Effects of Sequence Edits on a Nanobody Designed Against an Spx/MgsR Family Regulator

The target was a transcriptional regulator of the Spx/MgsR family.

Target sequence: MRIYYYPACGTCKKALKWLDENKIGYEKRHIVEANLTVKEVEDIYKKSGLPIQKMFNTSGRVYKELNLKEKLKDMTEKEKLELLASDGMLLKRPILVNRTFALIGFKEDEYREKLL

Starting nanobody, with both chains numbered sequentially rather than by an antibody scheme: QVQLQESGGGLVQAGGSLRLSCAASGRTDGIFFTGWYRQAPGKEREFVATIFRSGSTKYADSVKGRFTISRDNAKNTVYLQMNSLKPEDTAVYYCAALVKLRPSGSYYERGVGEYWGQGTQVTVSS

This is the structural model for those sequences.
Amino acid sequence: MRIYYYPACGTCKKALKWLDENKIGYEKRHIVEANLTVKEVEDIYKKSGLPIQKMFNTSGRVYKELNLKEKLKDMTEKEKLELLASDGMLLKRPILVNRTFALIGFKEDEYREKLL
Amino acid sequence: QVQLQESGGGLVQAGGSLRLSCAASGRTDGIFFTGWYRQAPGKEREFVATIFRSGSTKYADSVKGRFTISRDNAKNTVYLQMNSLKPEDTAVYYCAALVKLRPSGSYYERGVGEYWGQGTQVTVSS
Repeated sequence: MRIYYYPACGTCKKALKWLDENKIGYEKRHIVEANLTVKEVEDIYKKSGLPIQKMFNTSGRVYKELNLKEKLKDMTEKEKLELLASDGMLLKRPILVNRTFALIGFKEDEYREKLL
Repeated sequence: QVQLQESGGGLVQAGGSLRLSCAASGRTDGIFFTGWYRQAPGKEREFVATIFRSGSTKYADSVKGRFTISRDNAKNTVYLQMNSLKPEDTAVYYCAALVKLRPSGSYYERGVGEYWGQGTQVTVSS
């Protein structure tokens, strides 16, 4: 079980606390320092079952500064994956992933369903 | 690093045509998309057109049907063909590109950036 996180992210802190309280083993990786490849981002995306738009940290500084809300509308799925892999600050966090699934962000009911 | 150079601006009569060029140099293999923007005197810079790596295009409503964005990958150049020009198209036209930056291995460094040309003047007389 691996979790990609950002240290100052409150949602990430909540997810880590929930995992510890429920005695779930995990390996944590800094979402920027992990330097995820396009293939690794694509694997997470496919395991999530979510629309690709849900992979973006839409509240993040990089997303807002580059005006990606408007620019993403006409990008292909492949181009969006390449963009997400280019800068870990663009990825929505935390990301909890294993061999079979990926959870994007933190919702306690979603974590309970998949892990308990 | 990417450098962008616009050319092809000038003075043209209403109804006329111009073709702008945006030549990219440096590390051009990391460009996600290139766009054209314009700024008229006393107004904010506004979006005109974008071409994505895939070849998909997007246009502002004010230029749809009159302007065409295209790309020559061999020359690393993006074009804006401007037809049926109107006096309200008078502006400085800028190209800009969103580009993958080389990671340094530090989480403080930005992995994508936006690069701008210096602009080219388009003046449409009535």

All structures and effects on binding were predicted computationally, and none was measured.

(1) The first mutant changed binder glycine 111, in CDR3, to histidine. The glycine backbone had formed a hydrogen bond to target Asp87. The edit was predicted to be strongly deleterious relative to the starting design, which remained the current lead. The mutant could not be placed reliably on the target, possibly because the loop ran too close to Asp87 to accommodate a ring.

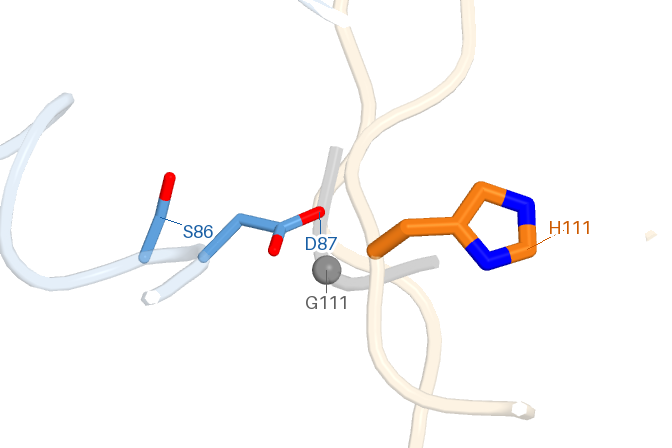
Binder glycine 111 to histidine, with the old residue in gray, the new side chain in orange and target Ser86 and Asp87 in blue. Throughout, dashed lines are the polar contacts of just the one model drawn; the discussion ignores those that don't recur across predictions.

(2) Arginine 110 in CDR3, which formed a salt bridge with target Glu65 while lying near the like charge of target Arg61, was changed to glutamate. The modelled interface deteriorated sharply, and no dependable binding geometry emerged. Reversing the charge probably turned the attraction to Glu65 into a repulsion that any pairing with Arg61 could not offset.

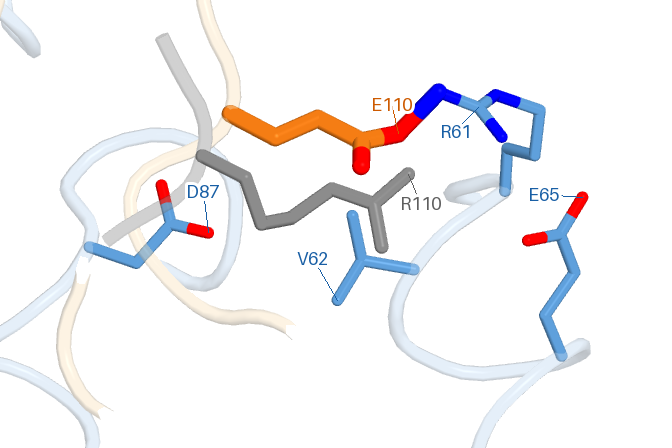
Binder arginine 110 to glutamate, beside target Arg61, Val62, Glu65 and Asp87.

(3) Two CDR3 edits were combined, arginine 110 to phenylalanine and valine 112 to arginine. The original residues had paired with target Glu65 and rested against target Leu66, respectively. This mutant was predicted to bind far more weakly, and its orientation was uncertain. Either the loss of the salt bridge or the placement of a charge against a hydrophobic surface could have been responsible.

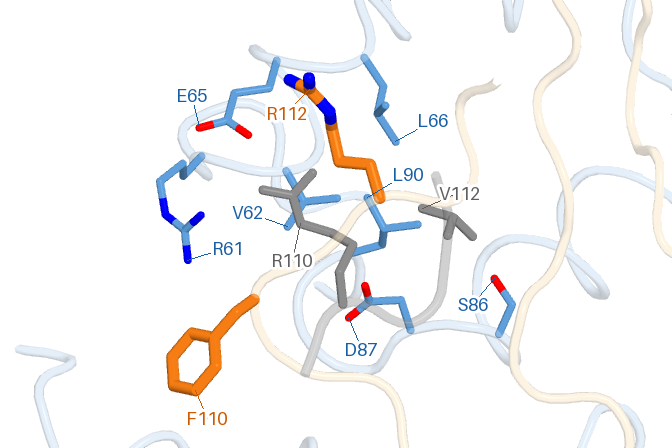
Binder arginine 110 to phenylalanine and valine 112 to arginine, superimposed on the earlier design's pose near target Arg61, Glu65, Leu66 and Asp87.

(4) Glycine 111, the binder residue whose backbone bonded to target Asp87, was changed to serine. The edit was predicted to destabilize the complex and left the contacts unresolved. Serine cost less than histidine had, a pattern consistent with limited space or with a loop conformation best suited to glycine.

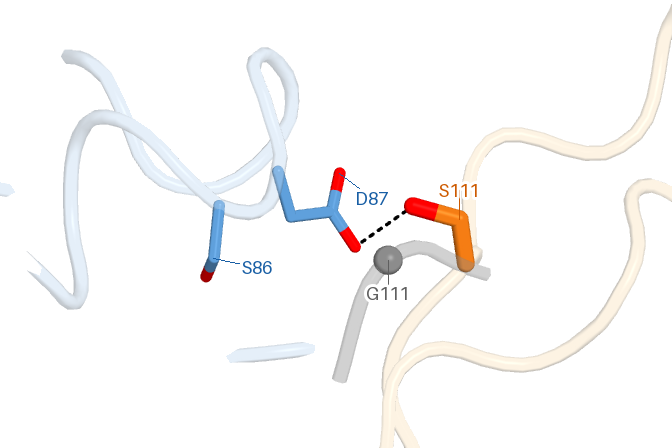
Binder glycine 111 to serine, next to target Ser86 and Asp87.

(5) In CDR2, phenylalanine 52 was changed to tyrosine. Its ring had lain against target Asp74 and Met75. The edit was predicted to be beneficial, and this mutant became the current lead. Tyr52 kept that packing and added a hydrogen bond to the backbone of target Lys71, although binder Lys58 lost its salt bridge with target Glu70. The gain probably came from the hydroxyl, which could reach a polar main-chain group without sacrificing the fit of the ring.

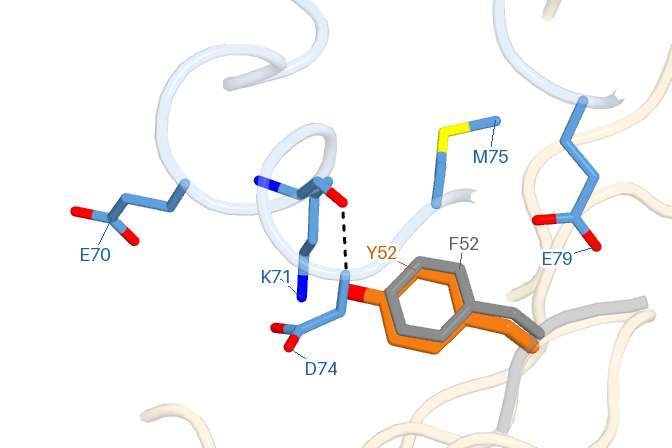
Binder phenylalanine 52 to tyrosine, among target Glu70, Lys71, Asp74 and Met75.

(6) The next mutant changed binder tyrosine 52 to histidine and valine 112 to tyrosine. In the current lead, Tyr52 engaged target Lys71, Asp74 and Met75, while Val112 sat against target Leu66, Leu83 and Asp87. The pair was predicted to destabilize the complex severely, and no trustworthy arrangement was obtained. Histidine may have been too short to reach the Lys71 backbone, and tyrosine too large for the space that valine filled.

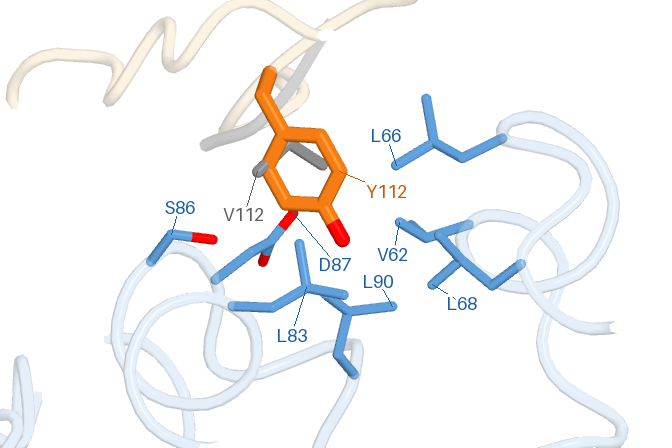
Binder valine 112 to tyrosine, with target Leu66, Leu83, Ser86 and Asp87 among the residues drawn.

(7) Serine 54 in CDR2, whose backbone was hydrogen-bonded to target Glu79, was changed to asparagine. The edit was predicted to be roughly neutral and was not carried forward. Asn54 preserved the bond and also touched target Thr76. A main-chain interaction could plausibly survive an exchange between small polar residues, while the added contact brought no evident advantage.

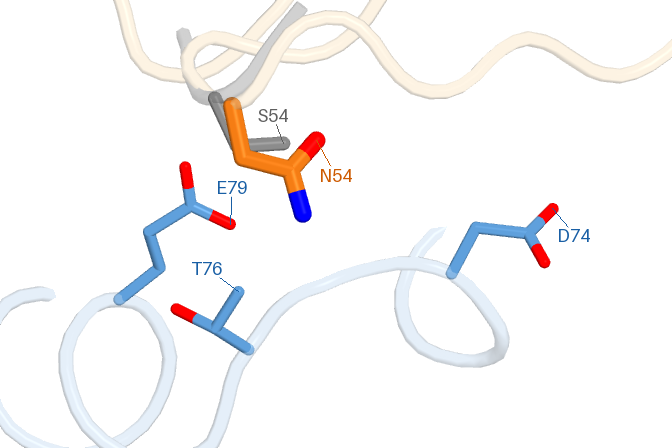
Binder serine 54 to asparagine, near target Asp74, Thr76 and Glu79.

(8) Leucine 98, a CDR3 residue in contact with target Leu66, was changed to valine. The mutant was predicted to bind more weakly than the current lead. Val98 still met Leu66, binder Phe32 gained contact with target Ser86, and the backbone of binder Val112 bonded to target Asp87. These contacts did not explain the loss, although a side chain branched close to the backbone may have fitted the hydrophobic surface less well.

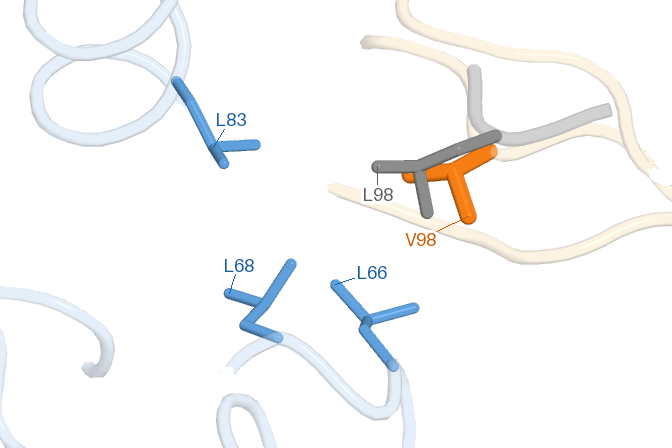
Binder leucine 98 to valine, facing target Leu66, Leu68 and Leu83.

(9) Binder tyrosine 52 was changed to tryptophan, and arginine 110 to tyrosine. Tyr52 had bonded to the target Lys71 backbone and packed against Asp74 and Met75, whereas Arg110 had touched target Val62 and paired with Glu65. The combination was predicted to be highly deleterious, with no well-defined binding mode. Tryptophan added bulk and lacked the hydroxyl, and tyrosine could not form a salt bridge, so either edit might have accounted for the result.

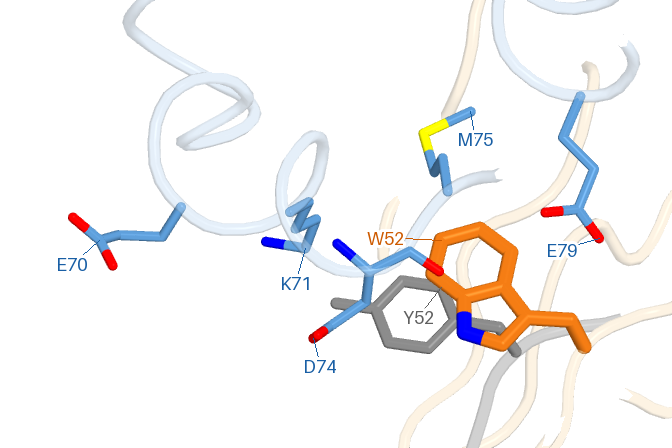
Binder tyrosine 52 to tryptophan, beside target Lys71, Asp74, Met75 and Glu79.

(10) This mutant joined serine 56 to aspartate in CDR2 with leucine 98 to isoleucine in CDR3. Ser56 had only grazed target Asp74, and Leu98 had rested on target Leu66. The modelled interface deteriorated. Asp56 brushed target Thr76, Ile98 contacted target Leu66 and Lys71, and binder Phe32 and Tyr107 gained contacts with target Ser86 and Glu33, respectively. The contacts gave no clear cause. Isoleucine may have shared the awkward branching of valine, or the new carboxylate may have been unfavorable near target Asp74.

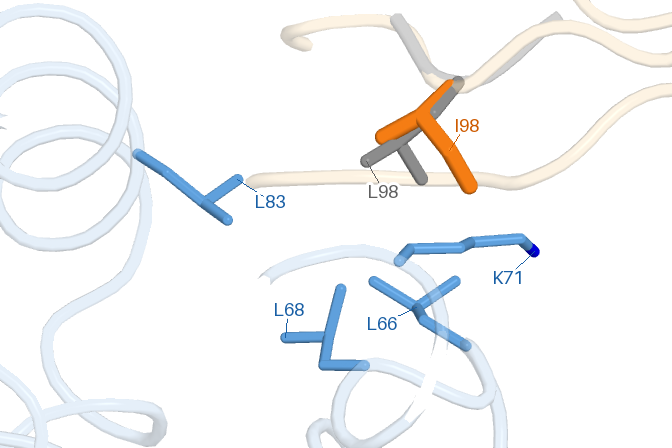
Binder leucine 98 to isoleucine, with target Leu66, Leu68, Lys71 and Leu83.

(11) Within CDR3, leucine 98 was changed to tyrosine and arginine 110 to asparagine. The leucine had packed against target Leu66, and the arginine had engaged target Val62 and Glu65. Much weaker binding was predicted, and the position of the nanobody could not be established. Crowding by the aromatic ring and loss of the charge pair with Glu65 were both plausible causes.

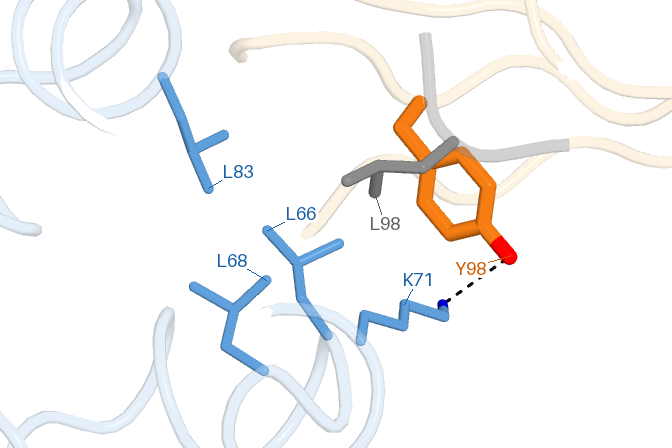
Binder leucine 98 to tyrosine, opposite target Leu66, Leu68, Lys71 and Leu83.

(12) Phenylalanine 32 in CDR1 was changed to methionine, together with tyrosine 107 to leucine in CDR3. Phe32 had lain against Glu82 and Leu83 on a target helix, while Tyr107 had no persistent partner on the target. The edits were predicted to destabilize the complex greatly, and the new contacts could not be assigned. A flexible methionine may have replaced the flat ring poorly, although Tyr107 could also have mattered by supporting the shape of its own loop.

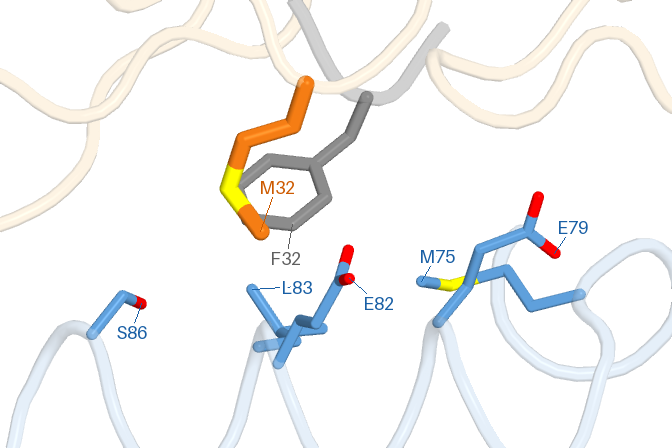
Binder phenylalanine 32 to methionine, near target Met75, Glu82, Leu83 and Ser86.

(13) The next CDR3 edits were lysine 100 to histidine and valine 112 to arginine. Lys100 had touched target Ser86, and Val112 had occupied the surface formed by target Leu66, Leu83 and Asp87. The modelled interface deteriorated severely, leaving no credible placement. Arginine at position 112 had now appeared in two heavily penalized mutants, which suggested that a long charged residue suited the site poorly, although neither mutant isolated it.

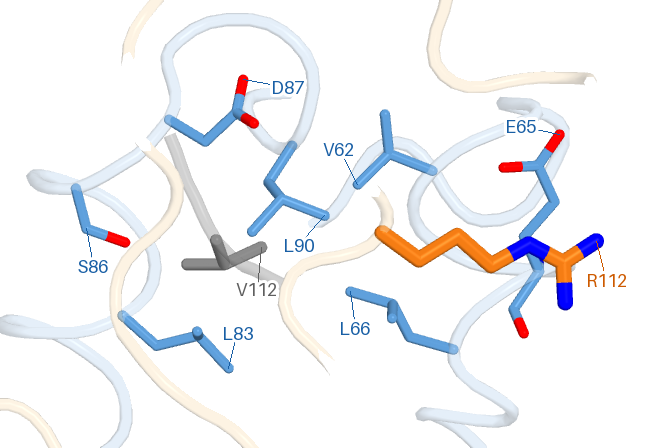
Binder valine 112 to arginine, overlaid on the earlier design's pose beside target Leu66, Leu83, Ser86 and Asp87.

(14) Phenylalanine 33 in CDR1 was changed to leucine, and tyrosine 52 in CDR2 to arginine. Phe33 had packed against target Lys71, while Tyr52 had bonded to that residue's backbone and contacted target Asp74 and Met75. The pair was predicted to be strongly deleterious, and the geometry of the complex was uncertain. Arginine removed the aromatic ring and may have brought a positive charge close to Lys71, but this mutant alone could not separate the edits.

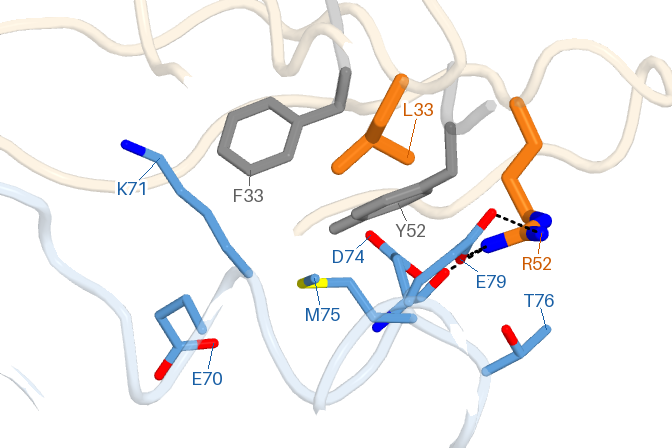
Binder phenylalanine 33 to leucine and tyrosine 52 to arginine, among target Lys71, Asp74, Met75 and Glu79.

(15) Phenylalanine 33 in CDR1 was changed to leucine, and lysine 58 in CDR2 to arginine. Phe33 had rested on target Lys71, and Lys58 had packed against target Asp74 and formed a salt bridge with it. The mutant was predicted to bind far more tightly and became the current lead, carrying both edits alongside Tyr52. Leu33 retained the Lys71 contact. Arg58 lay along target Glu70, Lys73 and Asp74, forming a salt bridge with Glu70 and a hydrogen bond to its backbone despite the nearby positive charge of Lys73. Binder Tyr52 and Leu98 gained packing against target Lys71, and Leu98 also reached target Leu68. Meanwhile, binder Arg110 left target Val62 and Glu65 for the backbones of Asn35 and Ala85, and binder Gly111 lost its bond to target Asp87. The broad guanidinium group may have engaged Glu70 more fully than lysine could, and the smaller leucine may have let its neighbors close around Lys71, but neither edit could be credited alone. Tolerance of Leu33 here pointed to Arg52 as the likelier liability in the preceding mutant.

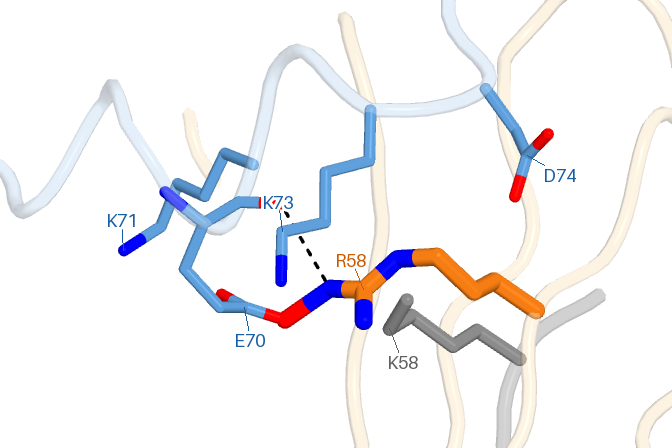
Binder lysine 58 to arginine, alongside target Glu70, Lys71, Lys73 and Asp74.

(16) Binder leucine 33 was changed back to phenylalanine, and serine 54 to tryptophan. Leu33 had contacted target Lys71, and Ser54 had bonded to target Glu79 through both backbone and side chain. The edits were predicted to destabilize the complex greatly. The nanobody shifted, with Phe33 still on Lys71 and Trp54 merely packing against Glu79. Binder Tyr52 lost its packing on Lys71, and binder Arg53 and Arg58 lost hydrogen bonds to target Glu79 and Glu70, respectively. Earlier interactions returned, linking binder Arg58, Arg110 and Gly111 to target Asp74, Glu65 and Asp87 in that order, but did not compensate. The bulky indole may have displaced CDR2, although the reversion could also have contributed.

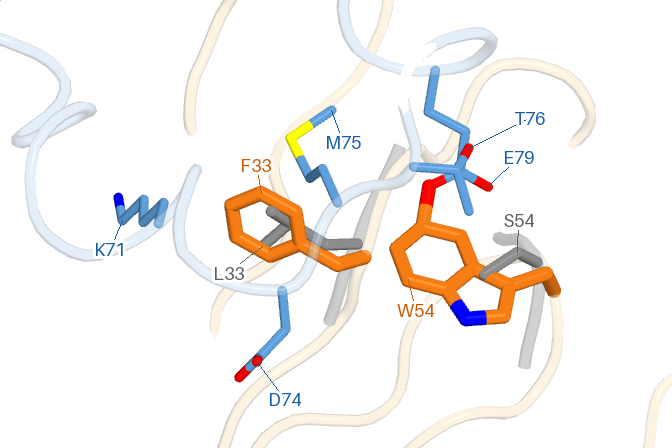
Binder leucine 33 to phenylalanine and serine 54 to tryptophan, near target Lys71, Asp74, Thr76 and Glu79.

(17) This mutant changed binder arginine 58 to asparagine and arginine 110 to valine. Arg58 had spanned target Glu70, Lys73 and Asp74, while Arg110 had bonded to the backbones of target Asn35 and Ala85. Binding was predicted to be much weaker, and no reliable model of the complex resulted. The shorter, uncharged replacements probably could not reproduce the polar interactions of the arginines, although the share of each edit was unknown.

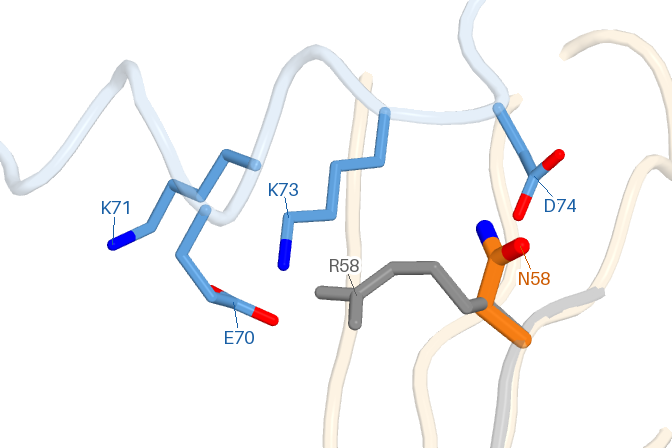
Binder arginine 58 to asparagine, superimposed on the earlier design's pose with target Glu70, Lys71, Lys73 and Asp74.

(18) Binder tyrosine 52 was changed to phenylalanine, and arginine 110 to serine. Tyr52 had bonded to the target Lys71 backbone while packing against Lys71, Asp74 and Met75, and Arg110 had engaged target Asn35 and Ala85. The modelled interface deteriorated sharply. In the altered pose, Phe52 touched target Asp74, Met75 and Glu79, and Ser110 bonded to target Asp87. Binder Arg53 lost its backbone bond to target Glu79, and binder Arg58 lost its bond to the target Glu70 backbone while its charge moved away from Lys73. The result agreed with the earlier advantage of the tyrosine hydroxyl, but shortening residue 110 may also have mattered.

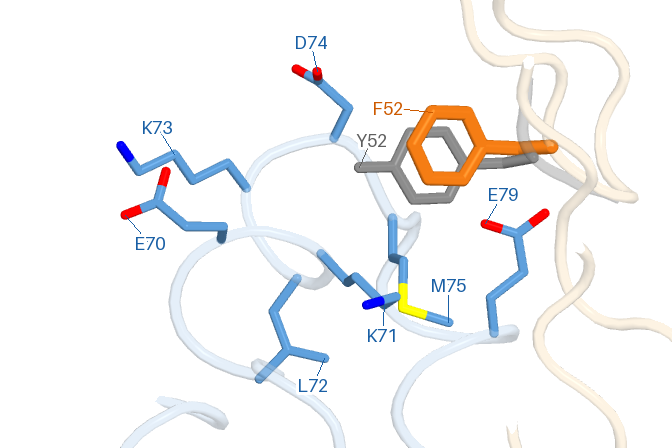
Binder tyrosine 52 to phenylalanine, beside target Glu70, Lys71, Asp74, Met75 and Glu79.

The best design overall was mutant 15, which carried phenylalanine 33 to leucine, phenylalanine 52 to tyrosine and lysine 58 to arginine. Its interface was modelled with confidence, and it was predicted to bind far more tightly than the starting nanobody.

Final sequence: QVQLQESGGGLVQAGGSLRLSCAASGRTDGIFLTGWYRQAPGKEREFVATIYRSGSTRYADSVKGRFTISRDNAKNTVYLQMNSLKPEDTAVYYCAALVKLRPSGSYYERGVGEYWGQGTQVTVSS

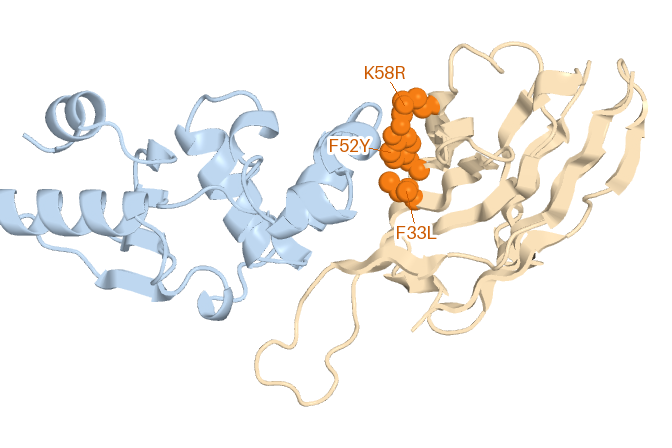
The whole final complex, with the target in pale blue, the binder in pale orange and the side chains that differ from the start as orange spheres.

Taken together, the predictions favored a binder whose CDR2 combined packing with hydrogen bonds to the target backbone at Glu70 and Lys71. Tyrosine at binder position 52 had the clearest support, since its benefit appeared in a single edit. Arginine at 58, reaching target Glu70, and leucine at 33, against target Lys71, were favored as a pair. A small polar residue, either serine or asparagine, suited position 54 beside target Glu79. The final model also retained binder Phe32 against target Glu82, Leu83 and Ser86, and binder Lys100 against Ser86. Salt bridges joined binder Arg53 to target Glu82 and binder Glu114 to target Lys71, although neither binder residue was ever edited.

In CDR3, the predictions favored leucine at 98 and a compact valine at 112 over the hydrophobic surface of target Leu66, Leu68 and Leu83, with glycine at 111 near target Ser86 and Asp87 and arginine at 110. Single edits argued against serine or histidine at 111, glutamate at 110 and valine at 98. Combined edits argued more tentatively against large or charged residues at 112, tryptophan at 54, histidine, tryptophan or arginine at 52, and uncharged replacements at 58 or 110. Additional contacts alone did not ensure a better prediction, and the edits that were retained were all conservative ones that preserved a side chain's general character while adjusting its size or hydrogen bonding.